Mutating a Nanobody Against an IscA/HesB Family Protein

The surface covered by the binder is a greasy patch of the target, built from helix and strand residues and rimmed by charged side chains. The target is an IscA/HesB family protein from Desulfatitalea, possibly one domain of a longer chain. The binder is a nanobody, a single antibody domain that makes contact mainly through its three variable loops, CDR1 to CDR3.

Target sequence: MLNVTDAAQERIARFFDDNEIKPIRVFMASRCGGSQMALALDSIHPDDATFEFAGIQYVVDKVFLELAQPIEIDFAGEGFKVTTALPSNGGCGGCGSSESCCS

Starting nanobody sequence: DVQLQASGGGSVQAGGSLRLSCVASQNIRHFLFMGWYRQVPGSQRERVALIDGDEIEYAGSVEGRFTISRDNAKNSIYLQMNNLKPEDSAVYYCRALDLQNYWGQGTQVTVSS

Computed backbone of the complex, before any changes:
Amino acid sequence: MLNVTDAAQERIARFFDDNEIKPIRVFMASRCGGSQMALALDSIHPDDATFEFAGIQYVVDKVFLELAQPIEIDFAGEGFKVTTALPSNGGCGGCGSSESCCS
Amino acid sequence: DVQLQASGGGSVQAGGSLRLSCVASQNIRHFLFMGWYRQVPGSQRERVALIDGDEIEYAGSVEGRFTISRDNAKNSIYLQMNNLKPEDSAVYYCRALDLQNYWGQGTQVTVSS
Repeated sequence: MLNVTDAAQERIARFFDDNEIKPIRVFMASRCGGSQMALALDSIHPDDATFEFAGIQYVVDKVFLELAQPIEIDFAGEGFKVTTALPSNGGCGGCGSSESCCS
Repeated sequence: DVQLQASGGGSVQAGGSLRLSCVASQNIRHFLFMGWYRQVPGSQRERVALIDGDEIEYAGSVEGRFTISRDNAKNSIYLQMNNLKPEDSAVYYCRALDLQNYWGQGTQVTVSS
């Protein structure tokens, strides 16, 4: 299951005011010493589950979704916050609050 | 692969002025927001000024003295810092947000009393 909060939907709508509308991929990105949830523009692939909120499509790899659900996209303070049920093992999650971890 | 390059730091006497620049590698109209942050060693990075769409916000400690501005033609934002105080000394960072966060390299500002 994927949920996108009203706050995140509003900010994503604003993003698309100045950008070409494309699906948003929700995925686990590799960062220095670990992994963290990320968003990027992408196309829909055969192996994706698709979700739609307020006319915007979100795509998630089906296999990943089964492991990571429930996934929630929120916007809090100064950025998008993506949460998942996956345990934080081997990830950059402990130093993810500092950008220096990934440079 | 967005890159931000901050510049314009330096040393000034208290009461002086500096102007910081941050140049982005892409058209800055595509960002949800851009802003300036600063950090003193041993402290958390703090927000100084933010452009969020058409809205501008400042930290209370700099309001009235600092002005953030945007020049879309040059893919740049600026921070005009007037009436500088020693407590304004810090490394200043430029930040941008689209679906991901981007940070520039810091530029040192040092204010002597």

Residues are numbered sequentially along each chain, not by an antibody scheme. On the target, F15, I24, L39, A40, L41, F75 and F80 supply the hydrophobic surface. Helix residues R11 and R14 bring positive charge, while D18 at the helix end and E78 in a loop bring negative charge. In the starting nanobody, L99 of CDR3 sits in the hydrophobic cluster, D52 of CDR2 pairs with the two arginines, and R95 of CDR3 pairs with E78. The framework residues Y37 and R47 also contact E78.

All structures here are computed, and every outcome is a score calculated on the modelled interface, not a measurement. Each variant is compared with the parent sequence, meaning the best design so far.

1. The first variant carries one CDR3 mutation, L97->R. It is far inferior by the score, and the parent sequence is kept. In the parent, L97 rests against target F75, a contact between two hydrophobic side chains. With R97 the model finds no placement it can trust, so no new contact can be described. A likely reason is that a charged side chain is poorly suited to a hydrophobic neighbor.

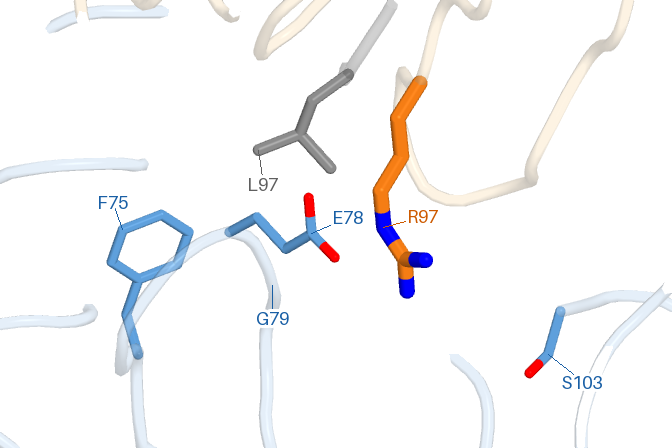
The L97->R mutation near target residues F75 and E78, with the old side chain in gray, the new one in orange and the target in blue. Each close-up shows one of several predicted models, with close polar atoms joined by dashes; a bond that most other predictions lack is treated as absent in the text.

2. The next variant combines R29->T in CDR1 with L99->F in CDR3. By the score it is far inferior to the parent sequence, which stays in place. R29 only grazes target D18, whereas L99 touches F15, I24, L39, A40, L41 and F80. The variant has no reliable pose. The larger, aromatic phenylalanine may not fit where leucine is so closely surrounded, but the pair does not show which mutation does the harm.

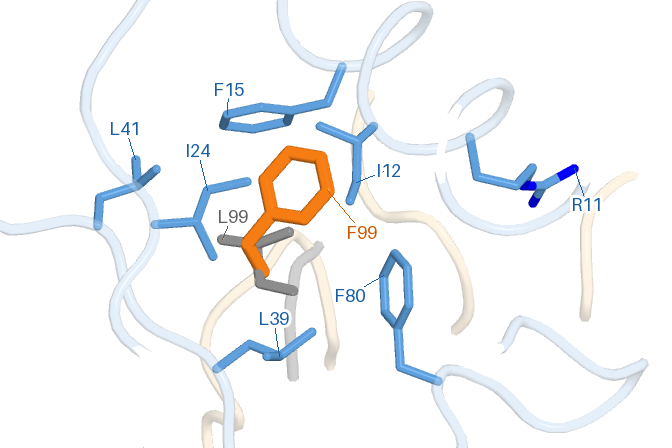
The L99->F mutation among target residues F15, I24, L39, L41 and F80.

3. Here D52->E in CDR2 is joined by R95->K in CDR3. The variant is level with the parent sequence by the score, so the parent is retained. E52 keeps the salt bridges to target R11 and R14. K95 still hydrogen-bonds to the backbone of E78 but loses the salt bridge to it, and L97 gains a contact with G79. Both mutations preserve charge, which probably explains why so little changes.

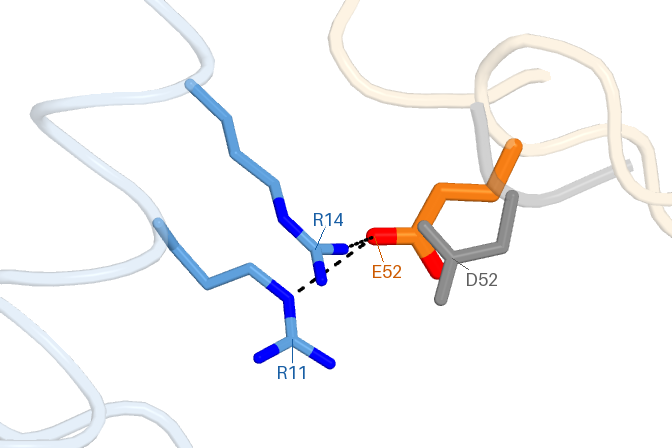
The D52->E mutation facing target residues R11 and R14.

4. This variant pairs H30->D in CDR1 with D52->E in CDR2. Far inferior by the score, it leaves the parent sequence unchanged. The H30 side chain hydrogen-bonds to N19 and to the backbone of D18, and the residue's own backbone also bonds to N19. None of this can be traced in the variant, whose pose is unreliable. D52->E is tolerated in the previous variant, so suspicion falls on D30, whose negative charge would lie near the target's acidic D18.

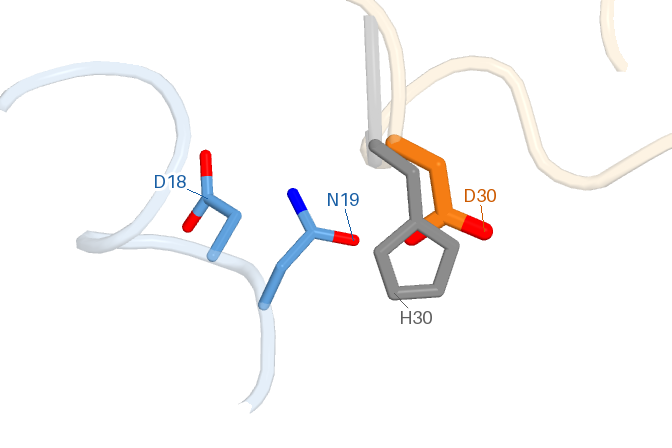
The H30->D mutation beside target residues D18 and N19.

5. F33->A in CDR1 and E55->D in CDR2 are made together. The result is far inferior by the score, and the parent sequence carries on. F33 lies against target E78, while E55 has no lasting contact with the target. The model cannot place the variant dependably. These contacts do not explain so large a loss, and the pairing leaves open which mutation causes it.

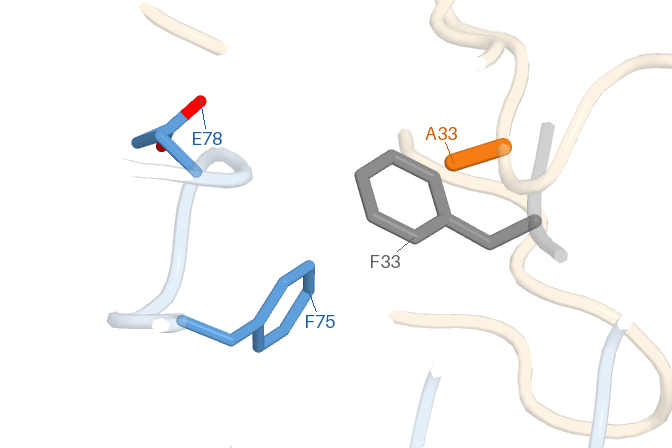
The F33->A mutation near target residues F75 and E78.

6. Two CDR3 mutations, R95->F and D98->E, make up this variant. It proves far inferior by the score, so the parent sequence remains. R95 forms a salt bridge with target E78 and hydrogen-bonds to its backbone; D98 rests against F15. Neither contact can be followed into the variant, which lacks a trustworthy pose. Phenylalanine cannot replace the positive charge opposite E78, a plausible cause, although the effect of E98 is not separated.

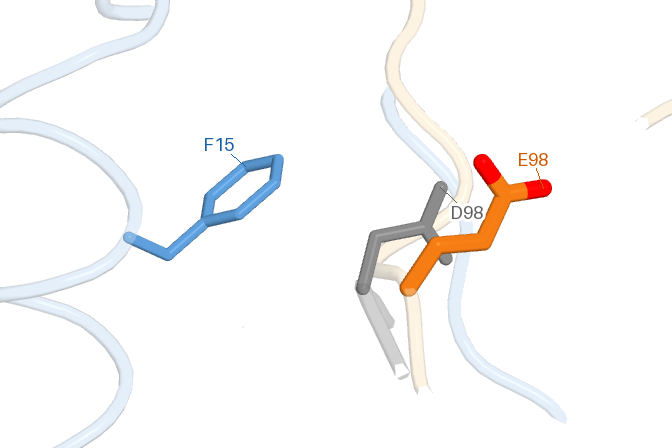
The D98->E mutation near target residue F15, with the variant laid onto the earlier design's pose.

7. L97->V and L99->M change two CDR3 leucines at once. By the score, the variant is far inferior, and the parent sequence is not replaced. L97 touches target F75, and L99 fills the cluster formed by F15, I24, L39, A40, L41 and F80. The variant again has no dependable placement. Both new side chains are still hydrophobic, so a loss of greasy character is not the obvious cause; differences in size and shape may matter, but the two positions cannot be told apart.

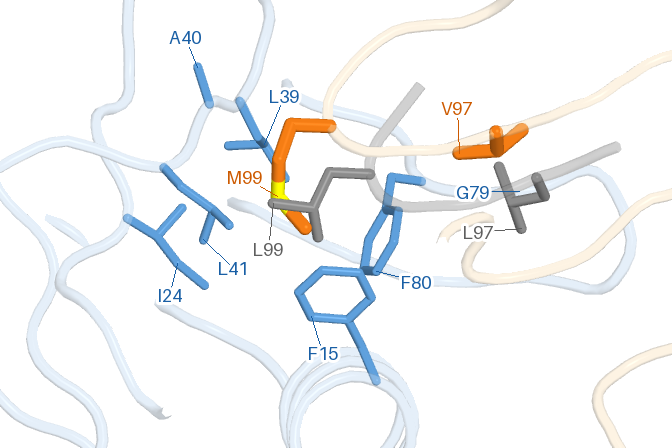
The L97->V and L99->M mutations near target residues F15, L39, L41 and F80.

8. H30->K in CDR1 is combined with E57->K in CDR2. This variant is superior by the score and becomes the new parent sequence. K30 keeps the backbone hydrogen bond to target N19 and its contact with that residue, but the side-chain hydrogen bonds made by H30 are gone. Residue 57 has no lasting target contact before or after. The contacts alone therefore do not account for the gain. Added positive charge near acidic D18 may help, though neither mutation can be credited separately.

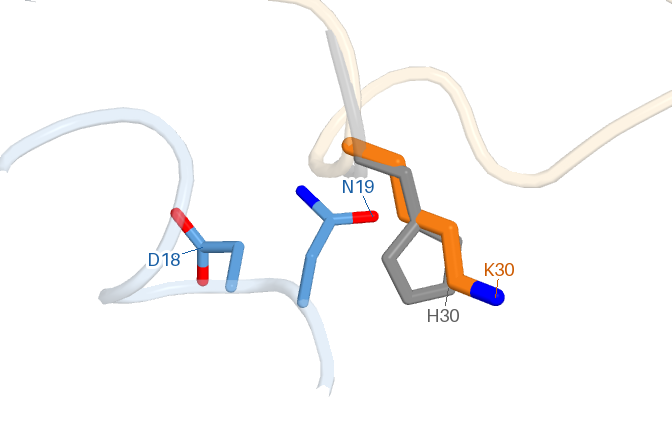
The H30->K mutation beside target residues D18 and N19.

9. D52->G in CDR2 and L97->T in CDR3 are introduced together. Measured against the parent sequence, the variant is far inferior by the score and is set aside. D52 forms salt bridges with target R11 and R14, and L97 leans on F75. No credible pose is found for the variant. Glycine has no charge to offer the arginines, which may be the main problem, but threonine is also more polar than leucine, and the two effects are not isolated.

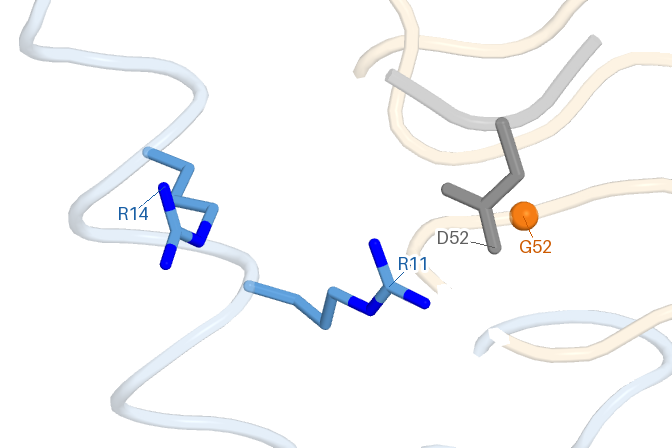
The D52->G mutation facing target residues R11 and R14.

10. A single CDR1 mutation, K30->R, is tested. It is inferior by the score, though not drastically so, and the parent sequence keeps K30. Where K30 holds N19 through a backbone hydrogen bond and close contact, R30 makes only light contact with target F15 and N19. L32 also loses its backbone hydrogen bond to R14. Since both side chains are positive, charge does not explain the drop; the weaker contacts are the likelier cause.

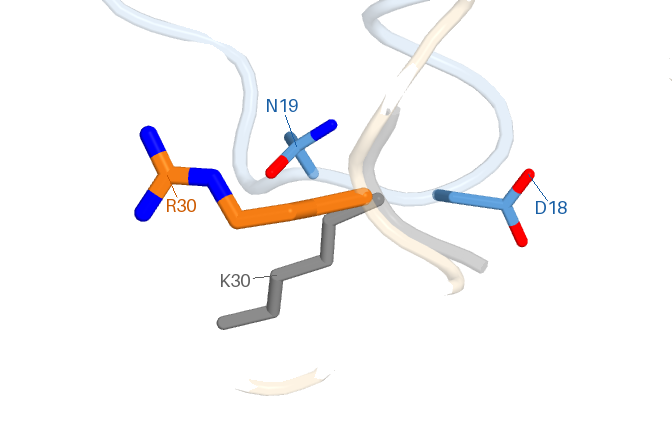
The K30->R mutation beside target residues D18 and N19.

11. D52->S stands alone in this variant. The score makes it far inferior, and D52 remains in the parent sequence. The aspartate forms salt bridges with target R11 and R14, while the serine variant has no pose that can be relied on. Serine is polar but uncharged, so the probable loss is the ionic attraction to the two arginines. Here no second mutation clouds the comparison.

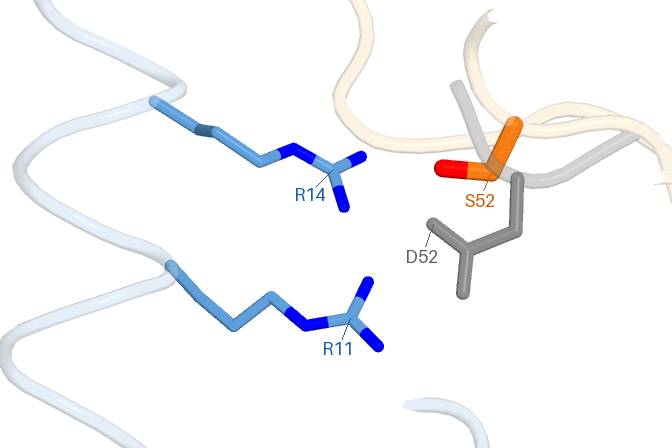
The D52->S mutation facing target residues R11 and R14, with the variant laid onto the earlier design's pose.

12. D98->G is the only mutation, placed in CDR3. The variant is superior by the score and is adopted as the parent sequence. D98 rests against target F15; G98 has no side chain to do so and makes only slight contact with F15 and F80. The gain comes despite a smaller contact, and may reflect the removal of a charged group from beside hydrophobic phenylalanines.

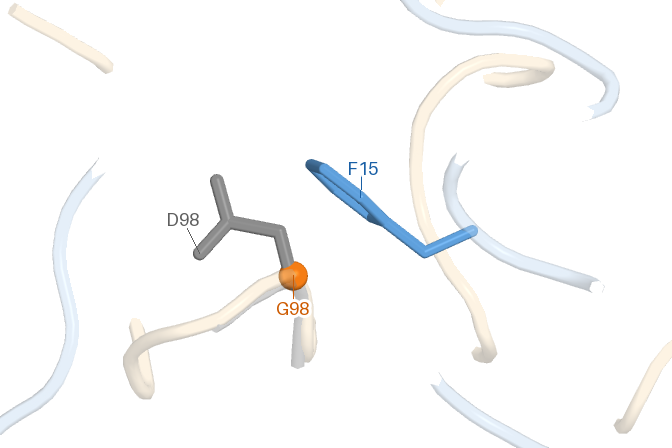
The D98->G mutation near target residue F15.

13. L32->Y in CDR1 is made alongside G98->A in CDR3. It is a far inferior variant by the score, leaving the parent sequence as it was. L32 touches target R11, R14, F15 and F80 and forms a backbone hydrogen bond to R14, while G98 lies lightly near F15 and F80. The variant's pose is not dependable. Both mutations add bulk at a close contact, a possible reason, but their effects cannot be separated.

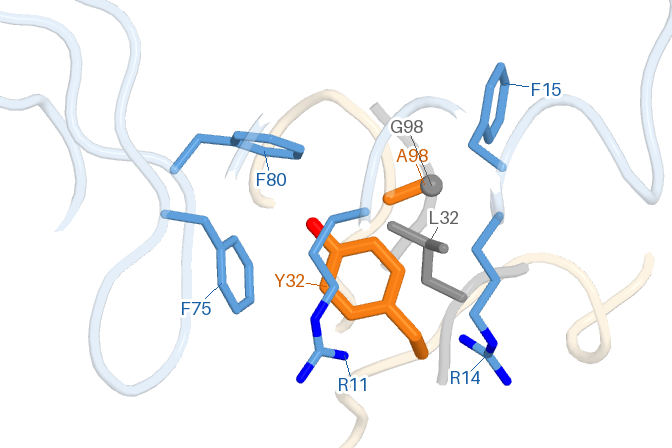
The L32->Y and G98->A mutations near target residues R11, R14, F15 and F80.

14. F33->S in CDR1 and R95->P in CDR3 are combined. The parent sequence survives this comparison too, as the variant is far inferior by the score. F33 touches target E78, and R95 holds the same residue through a salt bridge, a side-chain hydrogen bond to its backbone and direct contact. The model gives the variant no firm position. Proline cannot supply the lost positive charge, which may be decisive, although S33 is not tested separately here.

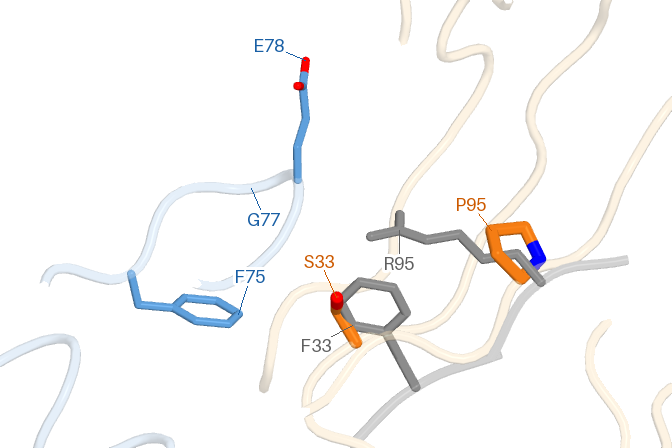
The F33->S and R95->P mutations near target residues F75 and E78.

15. The CDR3 mutations L99->I and Q100->N are tried as a pair. The variant is far inferior by the score, so the parent sequence stands. I99 still reaches F15, I24, L39, A40, L41 and F80 on the target. N100, however, loses the hydrogen bond that Q100 makes to the backbone of L39, and R95 loses some of its contact with E78. Asparagine's shorter side chain may explain the missing bond, but isoleucine's part remains uncertain.

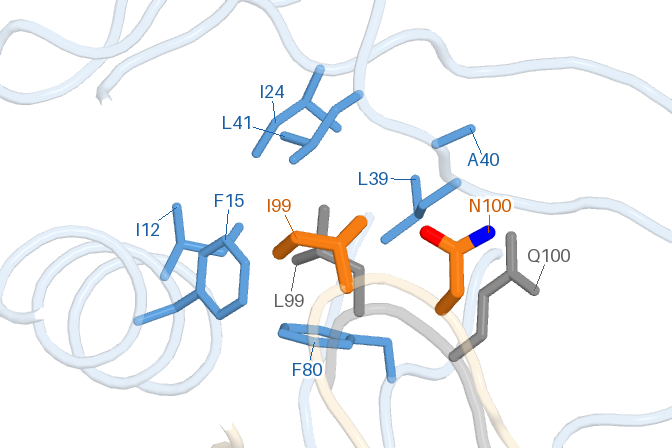
The L99->I and Q100->N mutations among target residues F15, L39, A40, L41 and F80.

16. K30->R and F33->S, both in CDR1, are brought together. The variant is superior by the score and becomes the parent sequence. R30 keeps the backbone hydrogen bond to target N19 and close contact with it, unlike R30 in the earlier single mutation. S33 gives up the contact that F33 makes with E78. The listed contacts do not explain the gain, and it belongs to the pair, made in a sequence that already has G98.

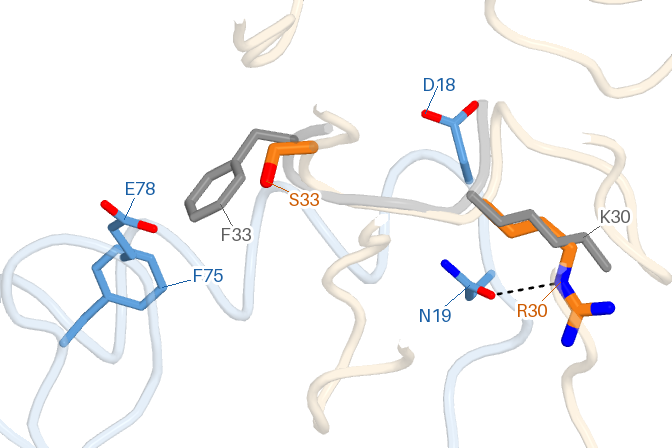
The K30->R and F33->S mutations near target residues D18, N19 and E78.

17. In CDR3, L97->T is joined by L99->F. This variant is far inferior by the score, and the parent sequence holds. L97 touches target F75 and G79, and L99 sits in its usual cluster of F15, I24, L39, A40, L41 and F80. After the mutations no pose is reliable. Threonine is more polar and phenylalanine bulkier than leucine, so either may disturb this hydrophobic contact; the variant does not say which does.

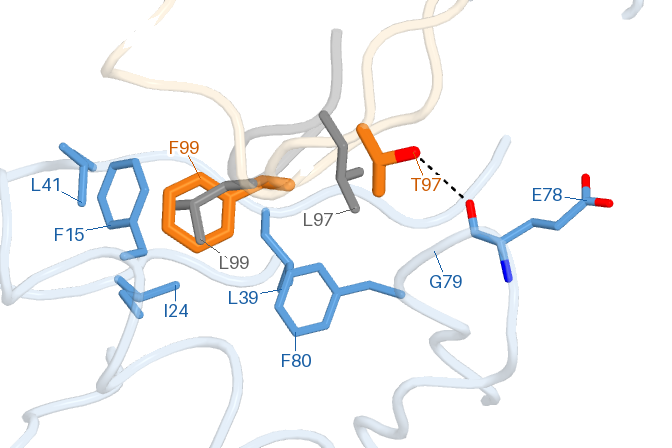
The L97->T and L99->F mutations near target residues F15, L39, L41, G79 and F80.

18. R95->K and G98->I are placed together in CDR3. By the score the variant is far inferior, so the parent sequence keeps R95 and G98. R95 contacts E78 through charge and hydrogen bonding, while G98 only brushes F15 and F80. The variant lacks a credible placement. K95 appears earlier without a clear penalty, alongside E52, so the bulk of I98 is the stronger suspect, though not a proven one.

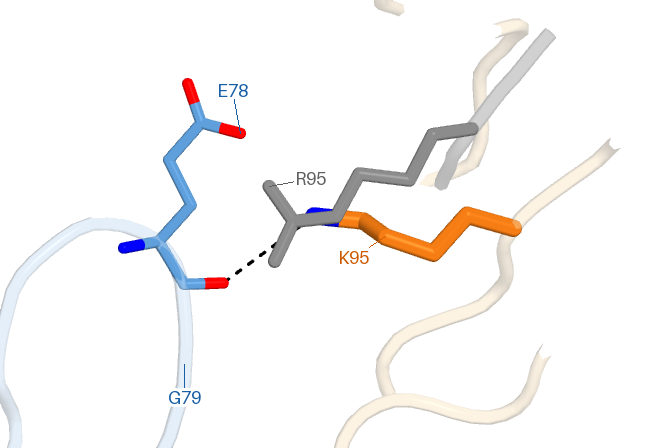
The R95->K mutation near target residues E78 and G79.

19. D52->Q is made alone in CDR2. It is far inferior by the score, and D52 is retained in the parent sequence. D52 forms a salt bridge with target R14; Q52 merely skims R11 and R14. Elsewhere, L32 loses contact with R11, and R95 loses its salt bridge with E78. Glutamine is polar but neutral, so it cannot replace the ionic pairing, the likely root of the loss.

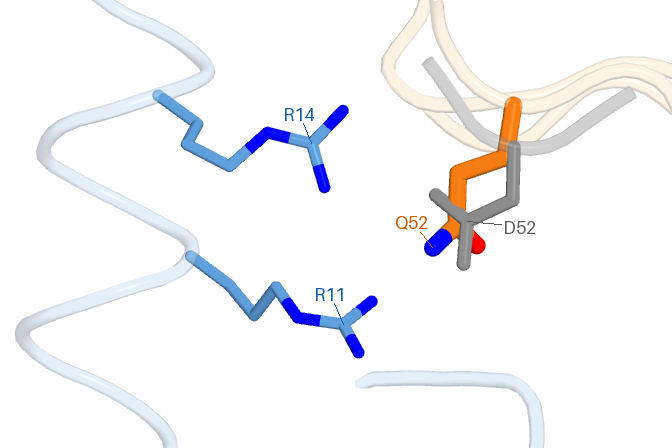
The D52->Q mutation facing target residues R11 and R14.

The best design is therefore the variant from paragraph 16. It carries H30->R, F33->S, E57->K and D98->G relative to the start, and is far superior to it by the score.

Final nanobody sequence: DVQLQASGGGSVQAGGSLRLSCVASQNIRRFLSMGWYRQVPGSQRERVALIDGDEIKYAGSVEGRFTISRDNAKNSIYLQMNNLKPEDSAVYYCRALGLQNYWGQGTQVTVSS

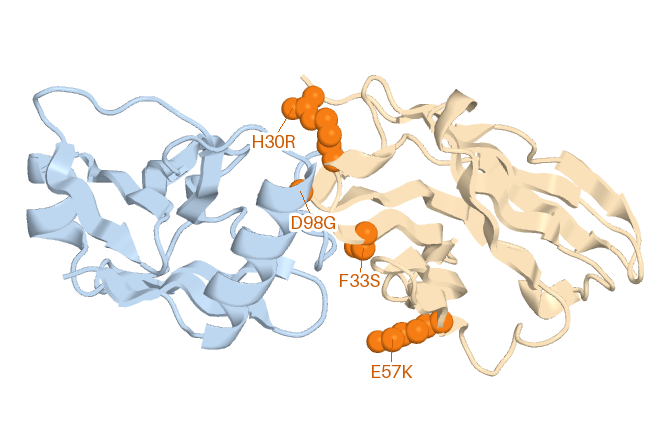
The whole final complex, with the target in pale blue, the binder in pale orange and the side chains that differ from the start as orange spheres.

What this target wants, as far as the predictions show, is a hydrophobic center held in place by matched charges. At the center, they favor leucine at binder position 99, against F15, I24, L39, A40, L41 and F80. Phenylalanine, methionine and isoleucine all fare badly there, though always with a second mutation. Leucine is also favored at 97, beside F75 and G79: arginine fails alone, while valine and threonine fail only in pairs. L32 completes this surface, and its one replacement, tyrosine, is also tested in a pair.

Around the center, position 52 calls for an acid facing R11 and R14. Serine and glutamine each fail alone, and glutamate holds its own when paired with K95. Position 95 favors a positive charge facing E78, with arginine the safer choice, since lysine has mixed results in pairs. Y37 and R47, never varied, also contact E78. Q100 is worth keeping for its hydrogen bond to the backbone of L39, though its only replacement is tested together with I99.

Near D18 and N19, position 30 appears to suit a basic residue, but the choice between lysine and arginine depends on the surrounding sequence. Glycine is favored over aspartate at 98, and larger residues there do poorly in pairs. Position 33 does not need an aromatic side chain in the final design, although its replacements fail in other combinations. The predictions thus advise against neutral residues at 52, charge at 97 and added bulk at 98, and they urge caution with even conservative changes at 99.